User: The target is a serine protease from Rhodococcus opacus.
Target sequence: MGLAVPINSTTRQIIAALVSAGRVRRAWLGIAGMQVPLPPKLQGRIGSKTGLQVAGVSPGSPAAEAGLRRGDIMVELDGKPIVTTTAVQRLMVEDAIDRQIEITVWRNGALVDVFARPRELAA
Starting antibody Fv, with heavy (HC) and light (LC) chains each numbered sequentially: VH: EVQLVQSGAEVKKPGASVKVSCKASGYTITRDGMHWVRQAPGQGLEWIGGILPGHYTKYYRRKFQGRVTMTADTSTSTVYMELSSLRSEDTAVYYCARMPYFEFSLKFYFDYWGQGTLVTVSS VL: DVQVTQSPSSLSASVGDRVTITCRSSQSLYSSDGDNSLSWYLHKPGKAPQLLIYDVSSRASGVPDRFSGSGSGTDFTLTISSLQPEDFATYYCLQQYFSTATFGQGTKVEIK

Structure prediction before any mutation:
Amino acid sequence: MGLAVPINSTTRQIIAALVSAGRVRRAWLGIAGMQVPLPPKLQGRIGSKTGLQVAGVSPGSPAAEAGLRRGDIMVELDGKPIVTTTAVQRLMVEDAIDRQIEITVWRNGALVDVFARPRELAA
Amino acid sequence: EVQLVQSGAEVKKPGASVKVSCKASGYTITRDGMHWVRQAPGQGLEWIGGILPGHYTKYYRRKFQGRVTMTADTSTSTVYMELSSLRSEDTAVYYCARMPYFEFSLKFYFDYWGQGTLVTVSS
Amino acid sequence: DVQVTQSPSSLSASVGDRVTITCRSSQSLYSSDGDNSLSWYLHKPGKAPQLLIYDVSSRASGVPDRFSGSGSGTDFTLTISSLQPEDFATYYCLQQYFSTATFGQGTKVEIK
Repeated sequence: MGLAVPINSTTRQIIAALVSAGRVRRAWLGIAGMQVPLPPKLQGRIGSKTGLQVAGVSPGSPAAEAGLRRGDIMVELDGKPIVTTTAVQRLMVEDAIDRQIEITVWRNGALVDVFARPRELAA
Repeated sequence: EVQLVQSGAEVKKPGASVKVSCKASGYTITRDGMHWVRQAPGQGLEWIGGILPGHYTKYYRRKFQGRVTMTADTSTSTVYMELSSLRSEDTAVYYCARMPYFEFSLKFYFDYWGQGTLVTVSS
Repeated sequence: DVQVTQSPSSLSASVGDRVTITCRSSQSLYSSDGDNSLSWYLHKPGKAPQLLIYDVSSRASGVPDRFSGSGSGTDFTLTISSLQPEDFATYYCLQQYFSTATFGQGTKVEIK
């Protein structure tokens, strides 16, 4: 590993450094996400107190094509519960590019599954 | 290197509108957010709102809702803030500021700032 | 709206002093890893604000290591371990709550 990363760096900073150094290809869905608390009854079902709310969707993106909407709360991605935004960032690397990924969202009081095919994050 | 260059000072009468520009260089404006912050004479910093142009997402502080519009022109790498129905208390220095963005993590902090634009509202 | 209160509102200190500024918000977003969106800025008259600390404790590029941030929940602290003449300024915290953000009122640091 030829990349130097400061000792106290967050996962966000580590991922940014690896992408900047050309060491990892990133997958891209095209959402602006925000960590939010889940309704109490959903917390037990998901095993997490929080989810990732879709705050915005880039037109023409994999998220838009998959039918993700502003206001959806993502609770699982590729079979894994979403606990933090950094956990989701770790999943969006090379092996997710061009692969169909199942995303479970809380929408209008129900869990809905959508399927997205992430593209490579372009420079 | 990232630079944000704002349009020049403006003098306006009450009831008019002002549109301040912020031209960005050194990065692609669809990858990050752009926010606006003002400081009235003798006052502290006040967050107005921001946009995430690549995700068509806008956030305005409630007191400015209905009076502020933020837009981006990606072909010129320029973000605009228009404030309408101006009052004397809108006299301030207005700053644009870049918000670094990582997918799934909408965190508001501002690493690069424009030089500021003085907007004076007087009869 | 989230209320954000800085204290003190002003202080006087000598070069070399340890200075502590606090920022308290009325609300906190849940974060299991402590990655709150609270940031600190330095602002001098006639200049643009300058980012010092983001994500509570991460020092921005080029910021001297005498500046440090700490805290969690609703209570956050900026510490200047050994005040320098160039640190005379007004300091602001910025607290995010969902899709909004609020600056503290500011803390003016004057050098004796």

Model: Every structure and every effect on binding here is a computational prediction, not a measurement.

User: Where does the HC F104R mutant land relative to the starting design?

Model: Below it, in the predictions. The edit replaces an aromatic ring in CDR-H3 with a positive charge. Neither design has a reliable pose on the target, so contacts cannot explain the drop.

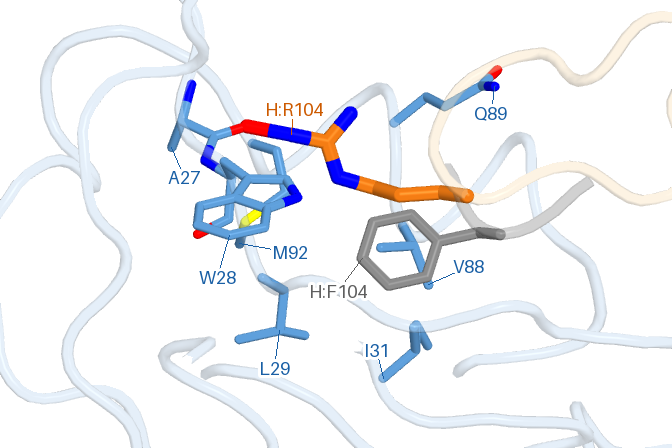
HC F104R, old side chain gray and new orange, with target residues including L29, I31 and M92 in blue. These views use one predicted model apiece and draw its polar contacts as dashes; only those that persist from model to model count as bonds in the text.

User: Hypothetically, would HC F104I + LC F98D make binding worse or better?

Model: Neither, as modelled, so the start stays. HC 104 remains hydrophobic, while LC 98 in CDR-L3 turns acidic. The pose is still uncertain, and the two effects cannot be separated.

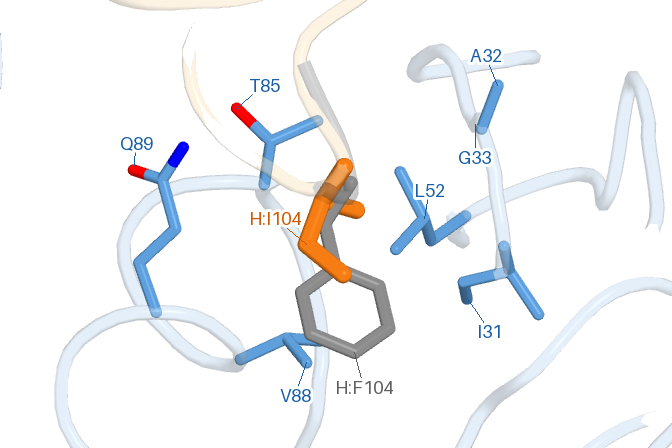
HC F104I with target I31, L52, V88 and Q89.

User: Would you expect LC F98K to help the binder engage the target?

Model: No, it is predicted to hinder engagement. A flexible, positively charged side chain replaces the ring, but there are no trustworthy contacts to show why that hurts.

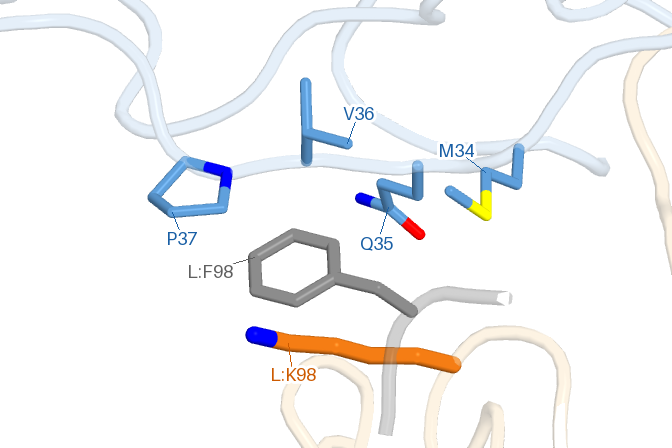
LC F98K with target M34, Q35, V36 and P37.

User: Weaker or stronger: the binder with LC F98I?

Model: Neither, by prediction, and the edit is not kept. The pose remains unsettled, though the tie suggests that LC 98 needs no aromatic ring in this background.

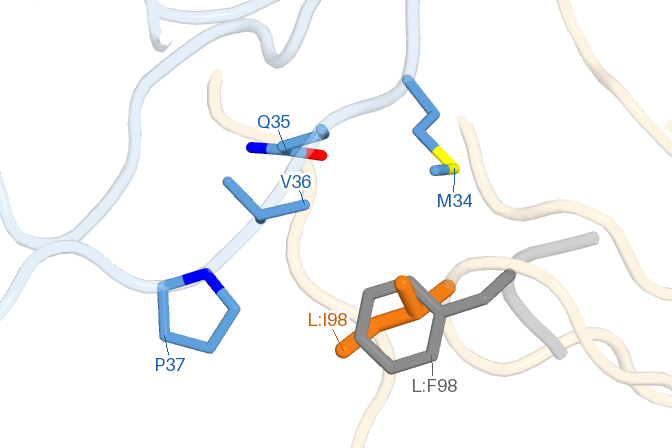
LC F98I with target M34, Q35, V36 and P37.

User: Where does HC L52N + HC Y59Q land against the best design so far?

Model: Its predicted place is below, so the start still leads. Both CDR-H2 edits trade a largely hydrophobic side chain for a polar amide. There is no dependable pose to interpret, and neither edit can be blamed alone.

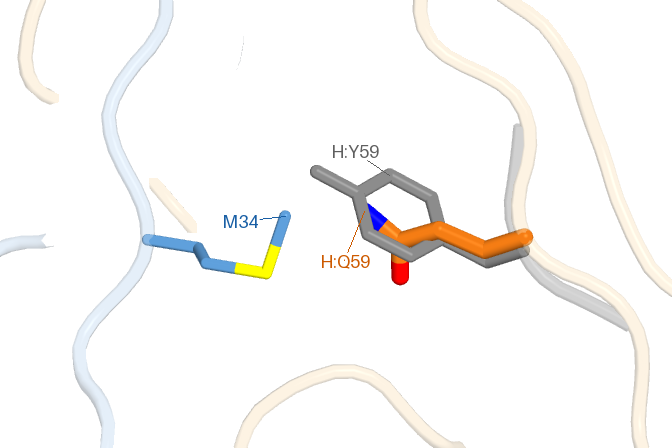
HC Y59Q with target M34, the old binder laid onto the new pose.

User: Would HC E103T make binding worse or better?

Model: Worse, as computed. Threonine shortens this CDR-H3 side chain and removes its negative charge. The binder's placement is too uncertain to say which matters.

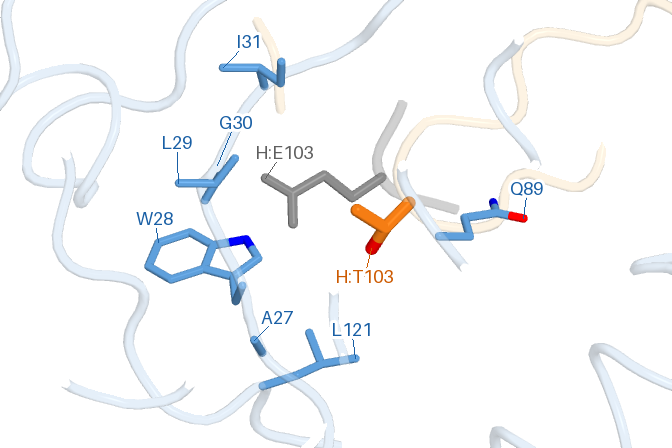
HC E103T with target L29, G30 and I31.

User: Should HC E103F help engagement?

Model: No, it is expected to hinder it, again with no clear pose. A small polar residue and a large aromatic one both fall short, which suggests that glutamate itself contributes something here.

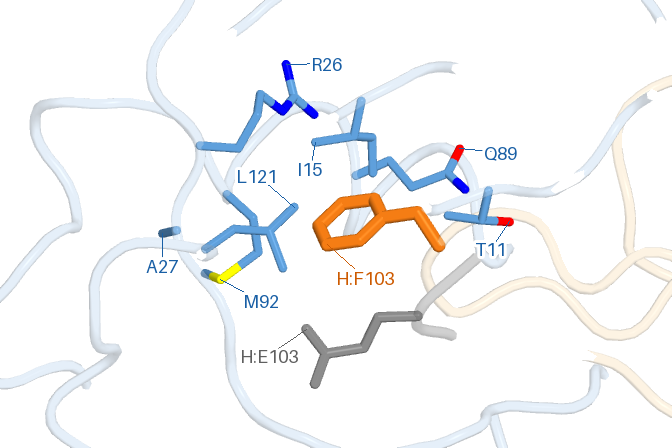
HC E103F with target I15, R26, M92 and L121.

User: Weaker or stronger with HC Y56E?

Model: Stronger, by prediction, making this the best design so far. The binder now takes a definite pose, with HC E56 in CDR-H2 resting against target P59. No salt bridge appears for the new acid, and that contact alone does not explain the gain.

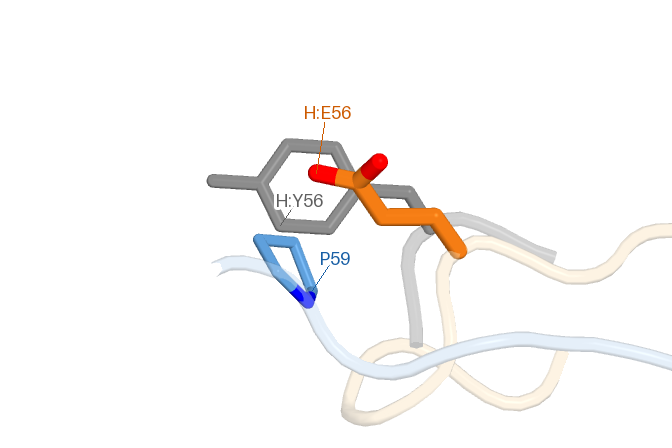
HC Y56E with target P59.

User: Where does the mutant adding LC S99F land?

Model: Above the best design so far in the predictions, so the edit is carried forward with HC Y56E. Serine in CDR-L3 only grazes target M34, whereas phenylalanine lies against target M34 and A55. The ring plausibly covers a hydrophobic patch that serine is too small and polar to use.

CDR-H3 gains contacts too: HC F102 meets target Q89, HC E103 meets target L29, and HC F104 forms a backbone-to-backbone hydrogen bond with target I31.

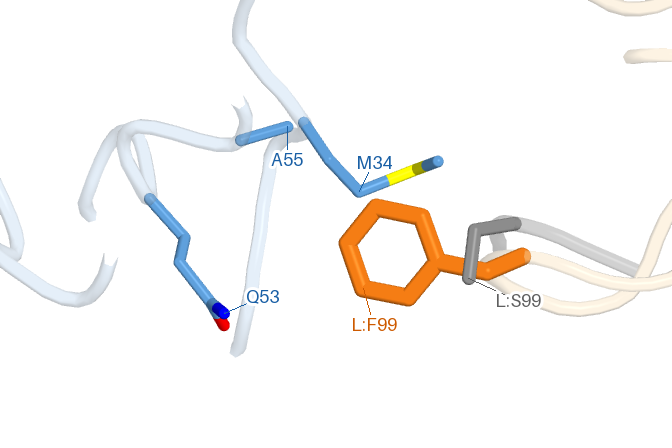
LC S99F with target M34, Q53 and A55.

User: Hypothetically, is binding worse or better with LC F99P?

Model: Worse, as modelled, so phenylalanine stays. Proline gives up target M34 and A55 and finds no lasting contact. Neighbouring LC F98 moves from target V36 to A55, while HC F102 loses its packing against target Q89 and HC F104 its backbone bond to target I31. Like serine, proline is probably too small for the patch, and it may also bend the loop.

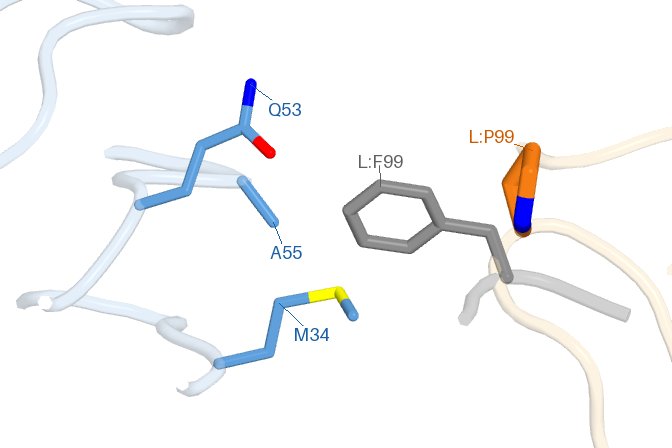
LC F99P with target M34, Q53 and A55.

User: Would you expect HC L106F + LC S32D to help?

Model: No, the pair is predicted to hinder engagement and is dropped. HC L106 in CDR-H3 pairs its backbone with that of target G33, while phenylalanine leans on target M34 instead. In CDR-L1, LC S32 has no stable partner, but aspartate contacts target T84 and T85, with a hydrogen bond to T85 and another from its backbone to target Q35.

Elsewhere, HC D32 gains a salt bridge with target R12, and HC F102 moves from target Q89 to N8 and S9. Hydrogen bonds from HC F104 to target I31 and from HC S105 to target R12 disappear. The lost backbone pairing may outweigh the new contacts, though neither edit is tested alone.

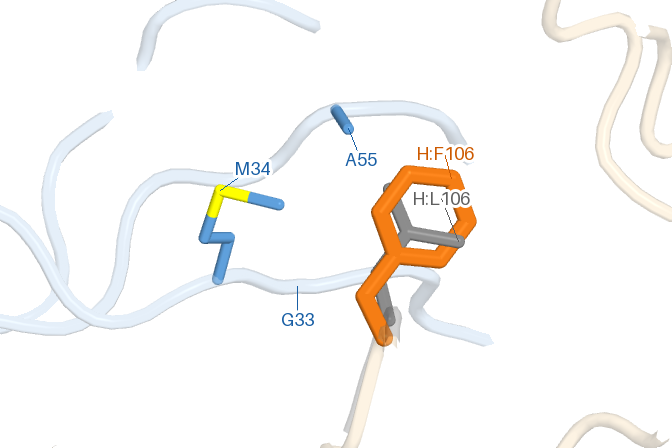
HC L106F with target G33, M34 and A55.

User: Weaker or stronger: the binder with HC K58T + HC F102D?

Model: Stronger, as computed, and both edits join the best design so far. HC K58 in CDR-H2 has no persistent contact, and threonine only brushes target R70. HC F102 lies against target R12 and Q89, whereas aspartate hydrogen-bonds to Q89.

Around them, HC D32 gains a salt bridge with target R12, and the HC Y101 backbone bonds to that same arginine. HC H55 replaces HC Y101 and F104 in bonding to the backbone of target I31, and HC E103 loses its backbone bond to target Q89. A small acid may suit these polar surroundings better than a ring, and removing lysine may ease repulsion near target R70, but the credit cannot be divided.

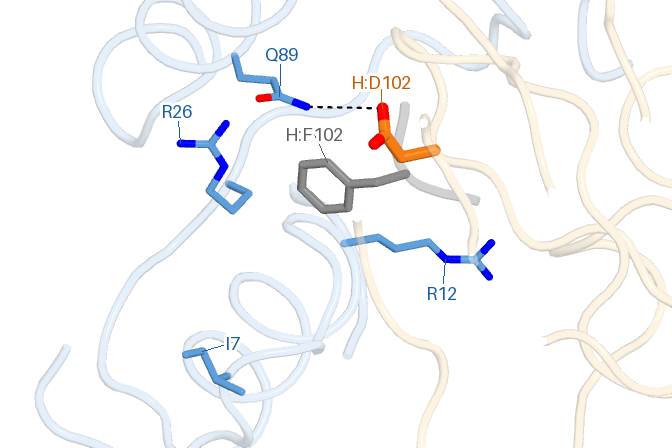
HC F102D with target R12, R26 and Q89.

User: Where does HC E103N land relative to that design?

Model: Far below it in the predictions, so glutamate stays. HC E103 hydrogen-bonds to the backbone of target L29, G30 and I31, nestles against L29 and I31, and pairs its own backbone with target G33. Asparagine instead touches target L121, and the pose shifts.

HC D32 and Y101 lose their bonds to target R12, and HC Y101 displaces HC H55 at the target I31 backbone. HC F104 now pairs with target G33, and HC S105 meets target T85. Glutamate probably has the reach and charge to engage a cluster of backbone NH groups, which would also fit the results for threonine and phenylalanine.

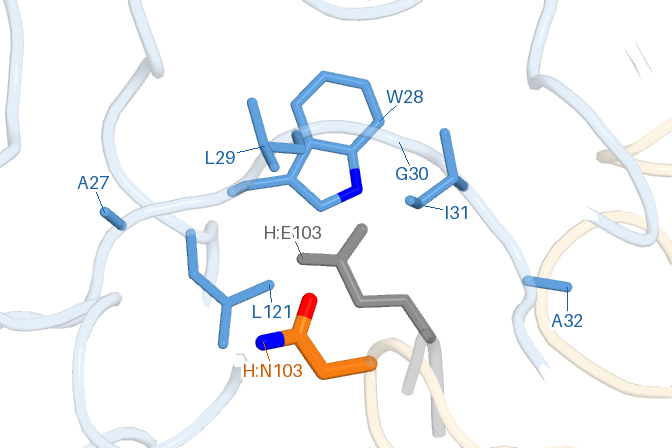
HC E103N with target L29, G30, I31 and L121.

User: Would LC D35Y make binding worse or better?

Model: Far worse, by prediction, and it is not kept. This CDR-L1 aspartate only skims target Q35, yet with tyrosine the binder has no reliable pose. The ring may crowd the interface or disturb the loop, but so light a contact does not explain so large a drop.

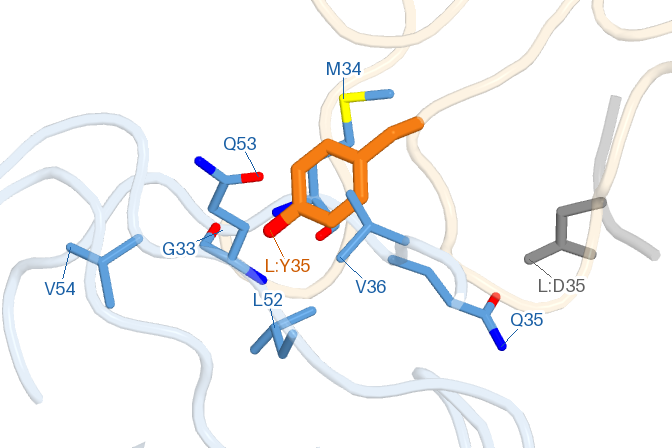
LC D35Y with target M34, Q35 and V36, the mutant laid onto the earlier design's pose.

User: Which design comes out best overall?

Model: The one carrying HC Y56E + HC K58T + HC F102D + LC S99F. It is predicted to be far better than the start, with moderate confidence in its interface.
Its sequence: VH: EVQLVQSGAEVKKPGASVKVSCKASGYTITRDGMHWVRQAPGQGLEWIGGILPGHETTYYRRKFQGRVTMTADTSTSTVYMELSSLRSEDTAVYYCARMPYDEFSLKFYFDYWGQGTLVTVSS VL: DVQVTQSPSSLSASVGDRVTITCRSSQSLYSSDGDNSLSWYLHKPGKAPQLLIYDVSSRASGVPDRFSGSGSGTDFTLTISSLQPEDFATYYCLQQYFFTATFGQGTKVEIK

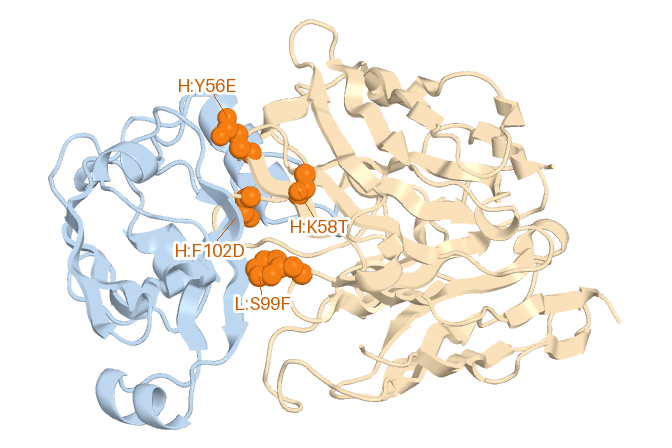
The whole final complex, target pale blue and binder pale orange, with side chains that differ from the start as orange spheres.

User: What does this target want from a binder?

Model: The predictions favor hydrogen bonds to the target backbone from L29 to G33. Glutamate at HC 103 is central, supported by HC H55 at target I31 and by the backbones of HC S105 and L106 at target G33.

They also favor hydrophobic side chains nearby. HC F104 sits among target L29, I31, L52, V88 and M92, LC F99 covers target M34 and A55, and LC Y30 and F98 lie along target V36 and P37. Isoleucine may serve at HC 104 or LC 98, though that evidence comes from uncertain poses.

Acids are preferred at HC 56, beside target P59, and at HC 102, beside target Q89, the latter tested only together with threonine at HC 58. HC D32 supplies the salt bridge to target R12.

The predictions argue against replacing HC E103, and against positive charge at HC 104 or LC 98, serine or proline at LC 99, and tyrosine at LC 35. They also disfavor the pairs HC L52N + HC Y59Q and HC L106F + LC S32D, the second of which adds contacts at the expense of backbone pairing.